Tuning a helical minibinder against the protease Prp

The starting design is a 66-residue minibinder that lays three helices against a mostly helical face of its target, the ribosomal processing cysteine protease Prp from Eubacteriales. All structures and binding effects described here are computed predictions, and none is a measurement.

Target sequence: MTTITYTEHDLVIDGHSGNPIVCTGISAISQMVANFVEERGWADVIVSDGHLEIRNVPDEHCGNALFQAMVIAFEDIAVQYPDCVKIVIE

Starting binder sequence: RNHKYIIEFRKSLSKEQRKIGAAALYAFGDIVDDLIENNPDLSEETVEFLTDLAEEAYDLGEIFEN

Co-folded model of the target and the binder:
Amino acid sequence: MTTITYTEHDLVIDGHSGNPIVCTGISAISQMVANFVEERGWADVIVSDGHLEIRNVPDEHCGNALFQAMVIAFEDIAVQYPDCVKIVIE
Amino acid sequence: RNHKYIIEFRKSLSKEQRKIGAAALYAFGDIVDDLIENNPDLSEETVEFLTDLAEEAYDLGEIFEN
Repeated sequence: MTTITYTEHDLVIDGHSGNPIVCTGISAISQMVANFVEERGWADVIVSDGHLEIRNVPDEHCGNALFQAMVIAFEDIAVQYPDCVKIVIE
Repeated sequence: RNHKYIIEFRKSLSKEQRKIGAAALYAFGDIVDDLIENNPDLSEETVEFLTDLAEEAYDLGEIFEN
């Protein structure tokens, strides 16, 4: 199961879903966003096996809109594959 | 631009998995565009950021397919 945890300034994606379709979809989106924010100096990115963190995202409208877009995308996957993805909003 | 995380991820995928990844990136771009359209109160800075993000998602989707 992949657990996606949203905190006010942080996004953490941890674990493998066990489904190649789900794993590929989540990783494509999360890896693209991680590159995008790190390249622009918006956030700190930590990557390890089965683990991704995007940390210290600013409070401005850009940060909130980014998290909203990601939540929508990952919820669409979670609805289709509820045994593979768990979303936690703290 | 250094796309190191997403390019390394793409290298690990089969041809069929790359199509799945592309579909996910296209879908994410659409979600971002919809957010822009549905939230007229967003600042100009936020709209510019989201427009760039959506464009990146679409561009990478094409890279995944090819």

On the binder's first helix, Tyr5 hydrogen-bonds with target Asn35 and Glu38, while Ile6 and Phe9 rest around target Ala28 and Gln31. The second helix sets Phe28 into a hydrophobic patch that includes target Ile29, Met32 and Met70. The third covers target Phe36 with Phe49 and Leu53. Each step makes one swap in the incumbent, the best design so far, and is judged against it.

The first step swaps binder leucine 50 to valine, and predicted affinity for the target is lower than the incumbent's. Leu50, on the third helix, rests against target Ala65, whereas valine only grazes it. Both side chains are hydrophobic, but valine is a carbon shorter, so lost reach is the likely cause. Leucine stays.

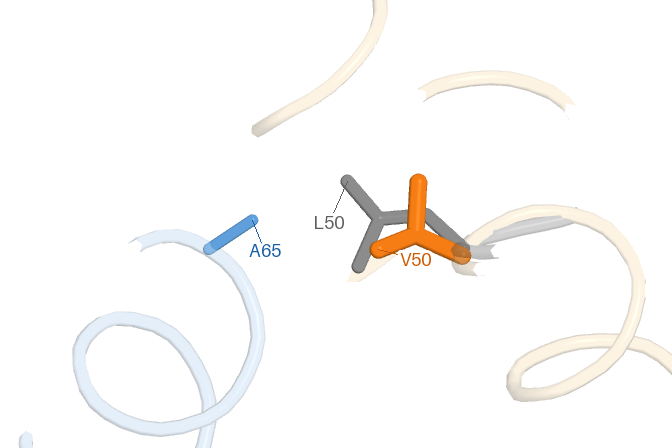
Binder leucine 50 (gray) to valine (orange), with target Ala65 in blue. These views use one predicted model apiece and draw its polar contacts as dashes; the description keeps to bonds found in a majority of the models.

For alanine 27 to lysine, on the binder's second helix, the computed effect on binding is neutral. Alanine has no lasting contact with the target, and lysine just brushes target Asp76. The charges are opposite, but no salt bridge forms, and the swap is dropped.

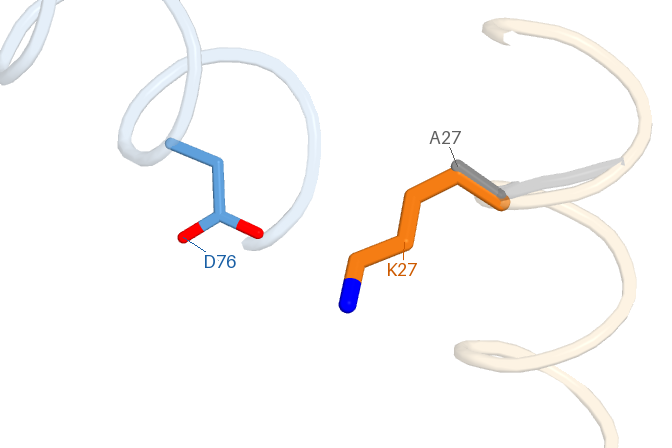
Binder alanine 27 to lysine, with target Asp76.

Swapping binder alanine 57 to leucine is predicted to be very harmful to binding. Ala57 sits on the third helix, lightly touching target Met32. With leucine there, the binder cannot be placed reliably on the target, so there are no new contacts to read. One plausible explanation is that the space only fits a small side chain. Alanine stays.

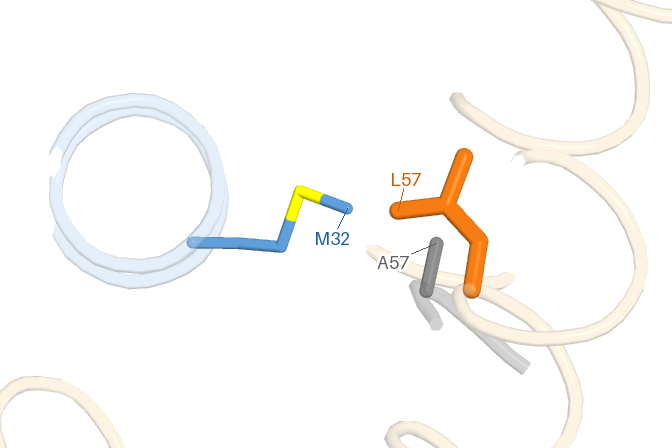
Binder alanine 57 to leucine, with target Met32.

With binder phenylalanine 49 changed to methionine, modelled affinity is higher than the incumbent's. The ring lies against target Phe36, Trp42, Cys62 and Leu66. Methionine keeps these partners except, in this model, Leu66, and binder Glu56 comes away from target Phe36. The contacts do not explain the gain, though a flexible hydrophobic chain may settle beside the target's rings more easily than a rigid one. Met49 is carried forward.

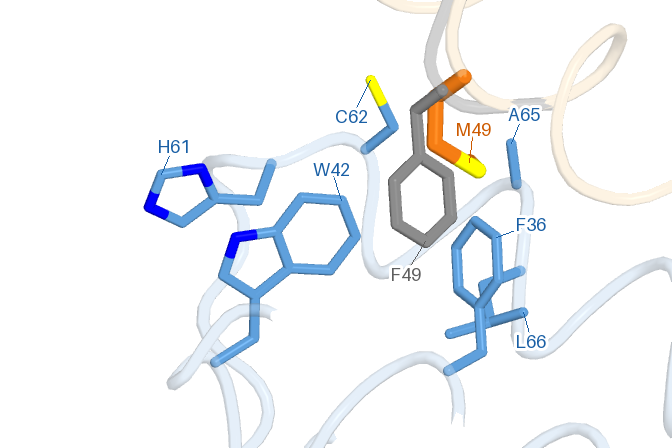
Binder phenylalanine 49 to methionine, with target Phe36, Trp42, Cys62 and Leu66.

The next swap, binder glutamate 45 to aspartate, has essentially no predicted effect on binding. Either acid, on the third helix, only skims target Cys62, so shortening the side chain changes neither charge nor contact. Glutamate remains.

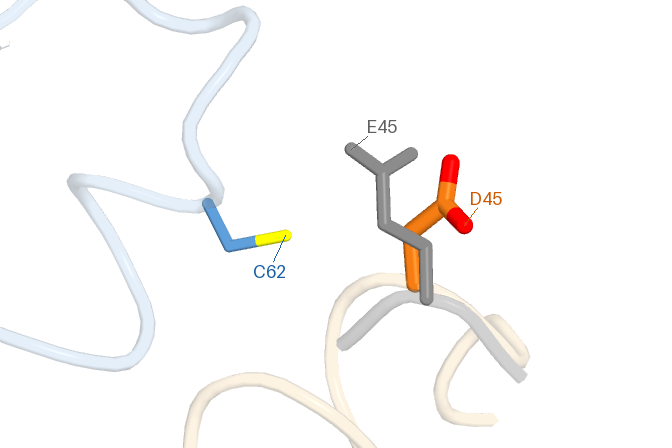
Binder glutamate 45 to aspartate, with target Cys62.

For binding to the target, binder isoleucine 6 to valine is predicted to be beneficial. Valine keeps isoleucine's contacts with target Gln31 and Met32 and gains a backbone hydrogen bond to target Asn35, while binder His3 loses its own. Farther off, binder Glu45 settles on target Cys62 and binder Phe64 on target Ala28. Trimming a methyl group from the first helix may let the whole binder seat a little differently. Val6 joins the incumbent.

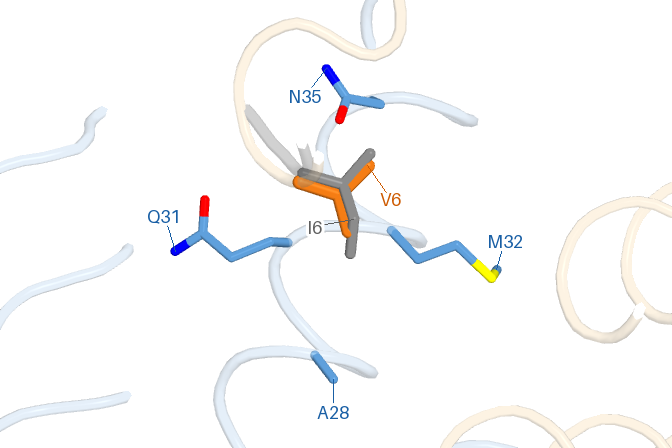
Binder isoleucine 6 to valine, with target Ala28, Gln31, Met32 and Asn35.

Binder glutamate 45 to aspartate comes up again in this new background, and predicted affinity is similar to the incumbent's. Glutamate now leans on target Cys62, which aspartate hardly reaches. That contact appears to be worth little, and the incumbent stands.

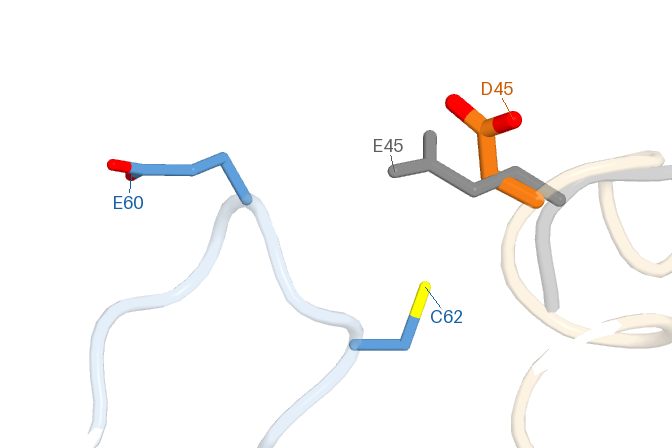
Binder glutamate 45 to aspartate, with target Glu60 and Cys62.

For glutamine 17 to asparagine, on the binder's second helix, the modelled effect on binding is negligible. Both amides sit at the fringe of target Pro20 and Thr24. Binder Arg1 also slips off target Glu39, at no evident cost. Glutamine is kept.

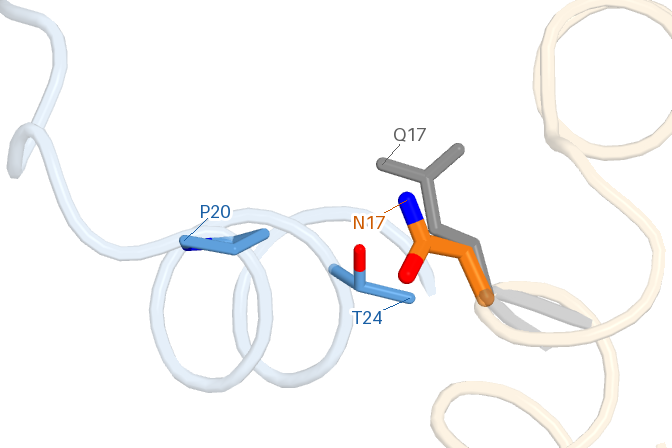
Binder glutamine 17 to asparagine, with target Pro20 and Thr24.

Changing binder leucine 35 to isoleucine is expected to be inconsequential for binding. Leucine, on the second helix, meets target Gln68 and Ala69, and isoleucine additionally reaches target Ile72. An extra neighbor need not make a better design, and the swap is not adopted.

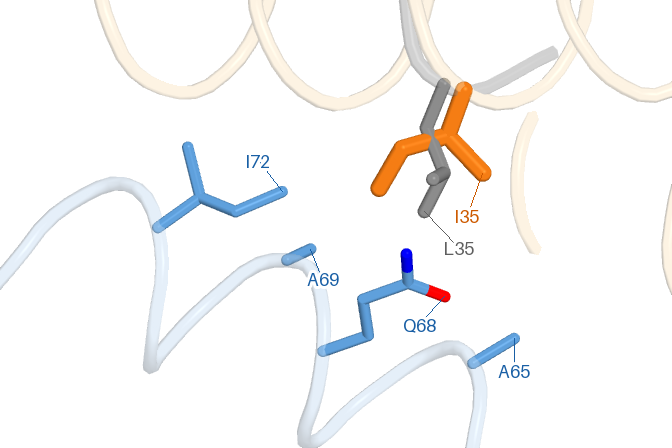
Binder leucine 35 to isoleucine, with target Gln68, Ala69 and Ile72.

With binder lysine 4 swapped to glutamate, computed affinity is about level with the incumbent's. Reversing this first-helix charge removes a salt bridge with target Glu38, and binder Arg1 leaves target Glu39, but Glu4 makes a backbone hydrogen bond to target Asn35. The changes may cancel, or the bridge may be weak, as those exposed to water often are. Lysine stays.

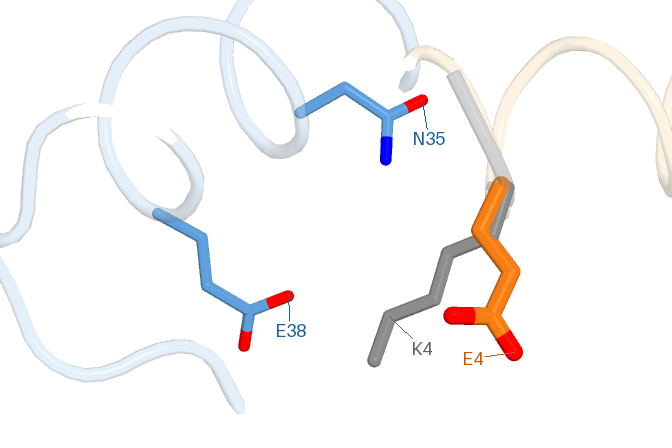
Binder lysine 4 to glutamate, with target Asn35 and Glu38.

The predicted effect of binder leucine 50 to tyrosine on binding is neutral. Tyrosine keeps leucine's contact with target Ala65 and hydrogen-bonds to its backbone, and binder Met49 now touches that alanine too. Against this, binder Arg1, Leu35 and Thr46 lose target Glu39, Gln68 and Cys62, respectively. Together with the valine result, this suggests that position 50 needs to reach the alanine but gains nothing overall from further bulk. Leucine is retained.

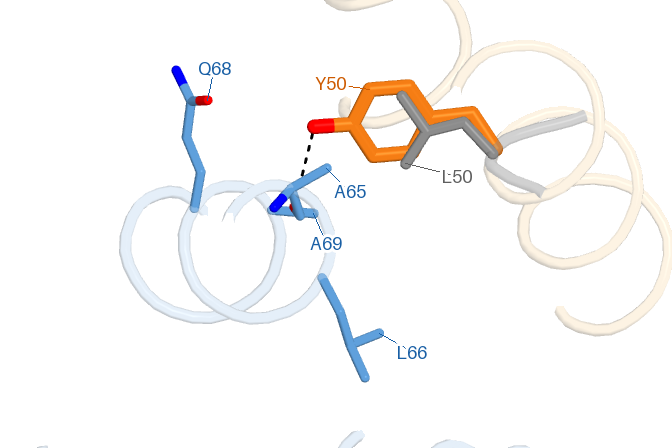
Binder leucine 50 to tyrosine, with target Ala65, Leu66, Gln68 and Ala69.

For binding, binder leucine 53 to isoleucine is modelled as harmful. Both isomers contact target Met32, Phe36 and Leu66, so the immediate partners do not explain it. Elsewhere, binder Ile31 and Ala57 gain contacts, while binder Phe9, Phe28 and Glu45 lose target Gln31, Ala73 and Cys62, respectively. Isoleucine branches next to the backbone, which suits a helix less well and may shift the surrounding packing. The swap is discarded.

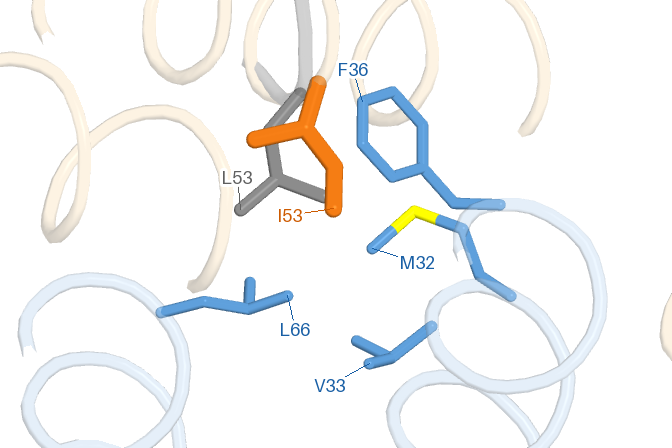
Binder leucine 53 to isoleucine, with target Met32, Val33, Phe36 and Leu66.

Swapping binder phenylalanine 9 to leucine gives a predicted affinity similar to the incumbent's. The ring spans target Thr24, Ser27, Ala28 and Gln31, and leucine covers the same stretch apart from Thr24. Aromatic character therefore seems dispensable here, but with no gain Phe9 stays.

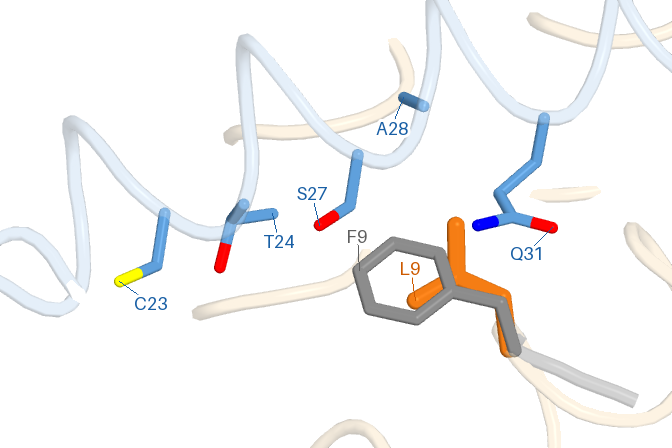
Binder phenylalanine 9 to leucine, with target Thr24, Ser27, Ala28 and Gln31.

For binder phenylalanine 28 to leucine, the computed effect on binding is unfavorable. Phenylalanine bridges two target helices, touching Ile29, Met32 and Val33 on one and Ala69, Met70 and Ala73 on the other. Leucine holds on to Ala69 alone and probably leaves this hydrophobic hollow underfilled. The exchange tolerated at binder position 9 thus has a cost here, and Phe28 remains.

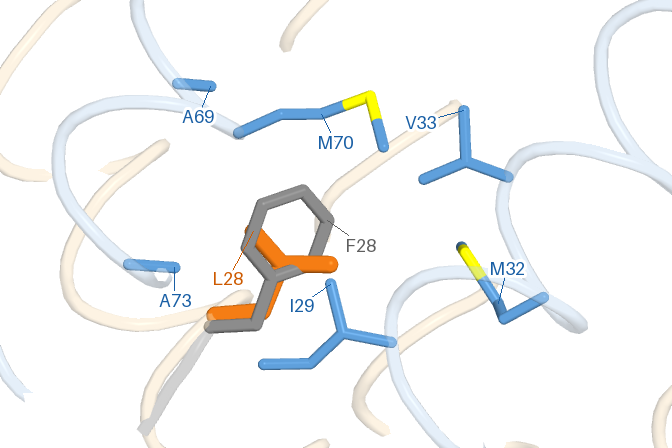
Binder phenylalanine 28 to leucine, with target Ile29, Met32, Val33, Ala69, Met70 and Ala73.

In the binder's opening loop, histidine 3 to isoleucine is predicted to hurt binding. Histidine only grazes target Asn35. Isoleucine makes a backbone hydrogen bond to it, but binder Lys4 loses its salt bridge with target Glu38. That bridge was given up earlier without penalty, so the contacts offer no clear explanation. Histidine stays.

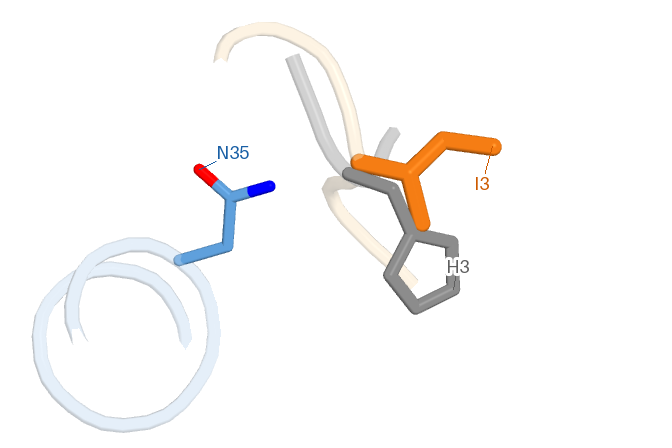
Binder histidine 3 to isoleucine, with target Asn35.

With binder glutamate 56 changed to aspartate, predicted affinity is higher than the incumbent's. This third-helix acid lies near target Glu39, where like charges repel, and aspartate is still close to it. The shorter side chain may soften the repulsion, although the contacts show no difference that confirms this. Asp56 is carried forward.

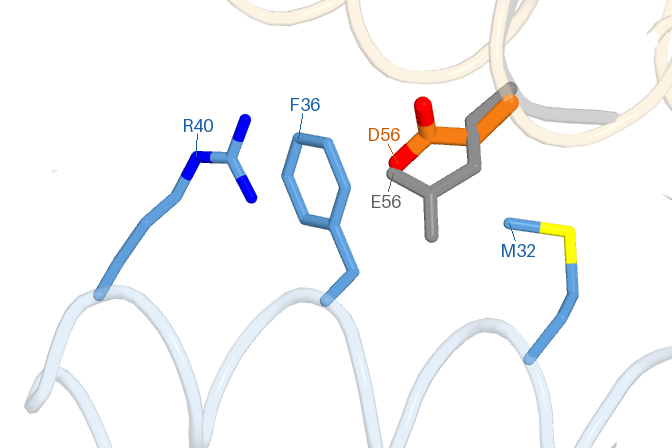
Binder glutamate 56 to aspartate, with target Met32, Phe36 and Arg40.

The modelled effect of binder histidine 3 to tyrosine on binding is unfavorable. Tyrosine rests more fully on target Asn35 than histidine does, while binder Arg1 and Asp56 both come away from target Glu39. Closer packing and less repulsion would ordinarily help, so the cause is unclear. Since isoleucine also fares worse, histidine may support a loop shape that neither replacement does. It is kept.

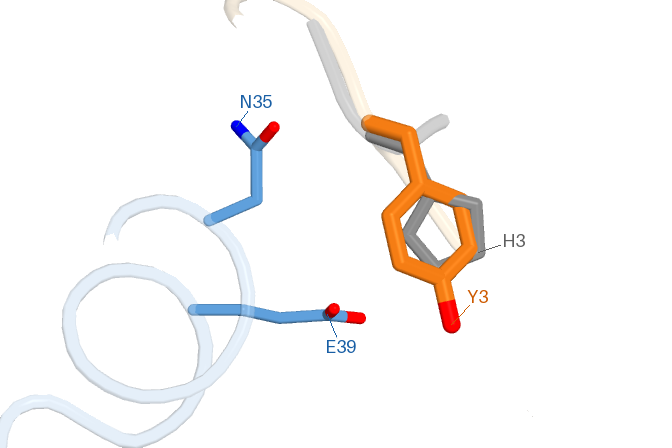
Binder histidine 3 to tyrosine, with target Asn35 and Glu39.

For binding to the target, binder phenylalanine 9 to glutamine is predicted to be severely harmful. Of the ring's partners, glutamine retains only target Ser27. Binder Tyr5 and Val6 lose their backbone hydrogen bonds to target Asn35, binder Asn2 picks one up, and binder Arg1 leaves target Glu39. Because leucine is tolerated here, the likely problem is polarity: a hydrophobic side chain seems to hold the first helix in place. The swap is rejected.

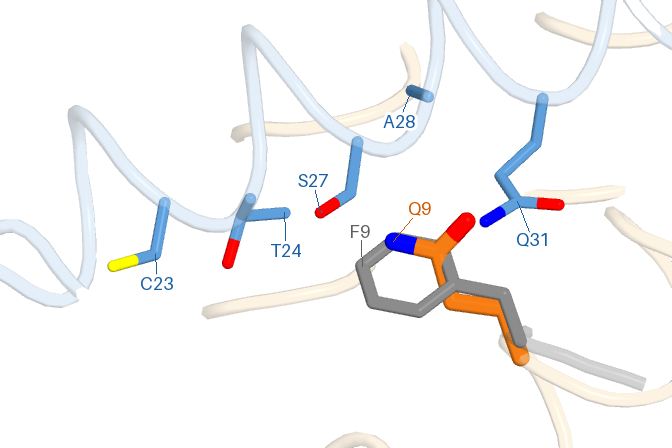
Binder phenylalanine 9 to glutamine, with target Thr24, Ser27, Ala28 and Gln31.

The best design overall carries three swaps: phenylalanine 49 to methionine, isoleucine 6 to valine and glutamate 56 to aspartate. Its predicted binding is far better than the starting design's, and its interface is modelled with confidence.

Final binder sequence: RNHKYVIEFRKSLSKEQRKIGAAALYAFGDIVDDLIENNPDLSEETVEMLTDLAEDAYDLGEIFEN

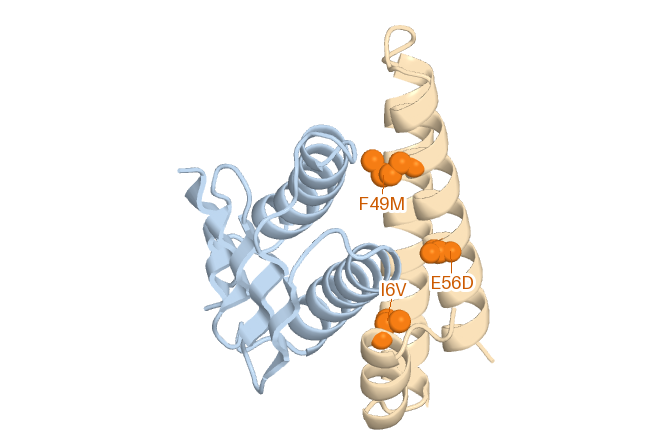
The final complex, with the target in pale blue, the binder in pale orange, and binder Val6, Met49 and Asp56 as orange spheres.

Against this target, the predictions favor a closely fitted hydrophobic center. Binder position 28 does best with the large phenylalanine ring reaching target Ile29, Met32 and Met70, and position 9 wants phenylalanine or leucine over target Ala28 and Gln31. On the third helix, they favor flexible Met49 beside target Phe36 and Trp42, Leu53 against target Phe36 and Leu66, and enough length at position 50 to reach target Ala65. On the first helix, compact Val6 joins Tyr5 in hydrogen-bonding through the backbone to target Asn35, though Tyr5 itself is never varied. Near target Glu39, aspartate is preferred to glutamate at binder position 56.

The swaps tried at binder positions 4, 17, 27, 35 and 45 make little predicted difference. The predictions argue against shrinking the side chains at 28 and 50, placing isoleucine at 53, and replacing His3 with isoleucine or tyrosine. They argue most strongly against a polar residue such as glutamine at position 9 and a bulky one such as leucine at position 57.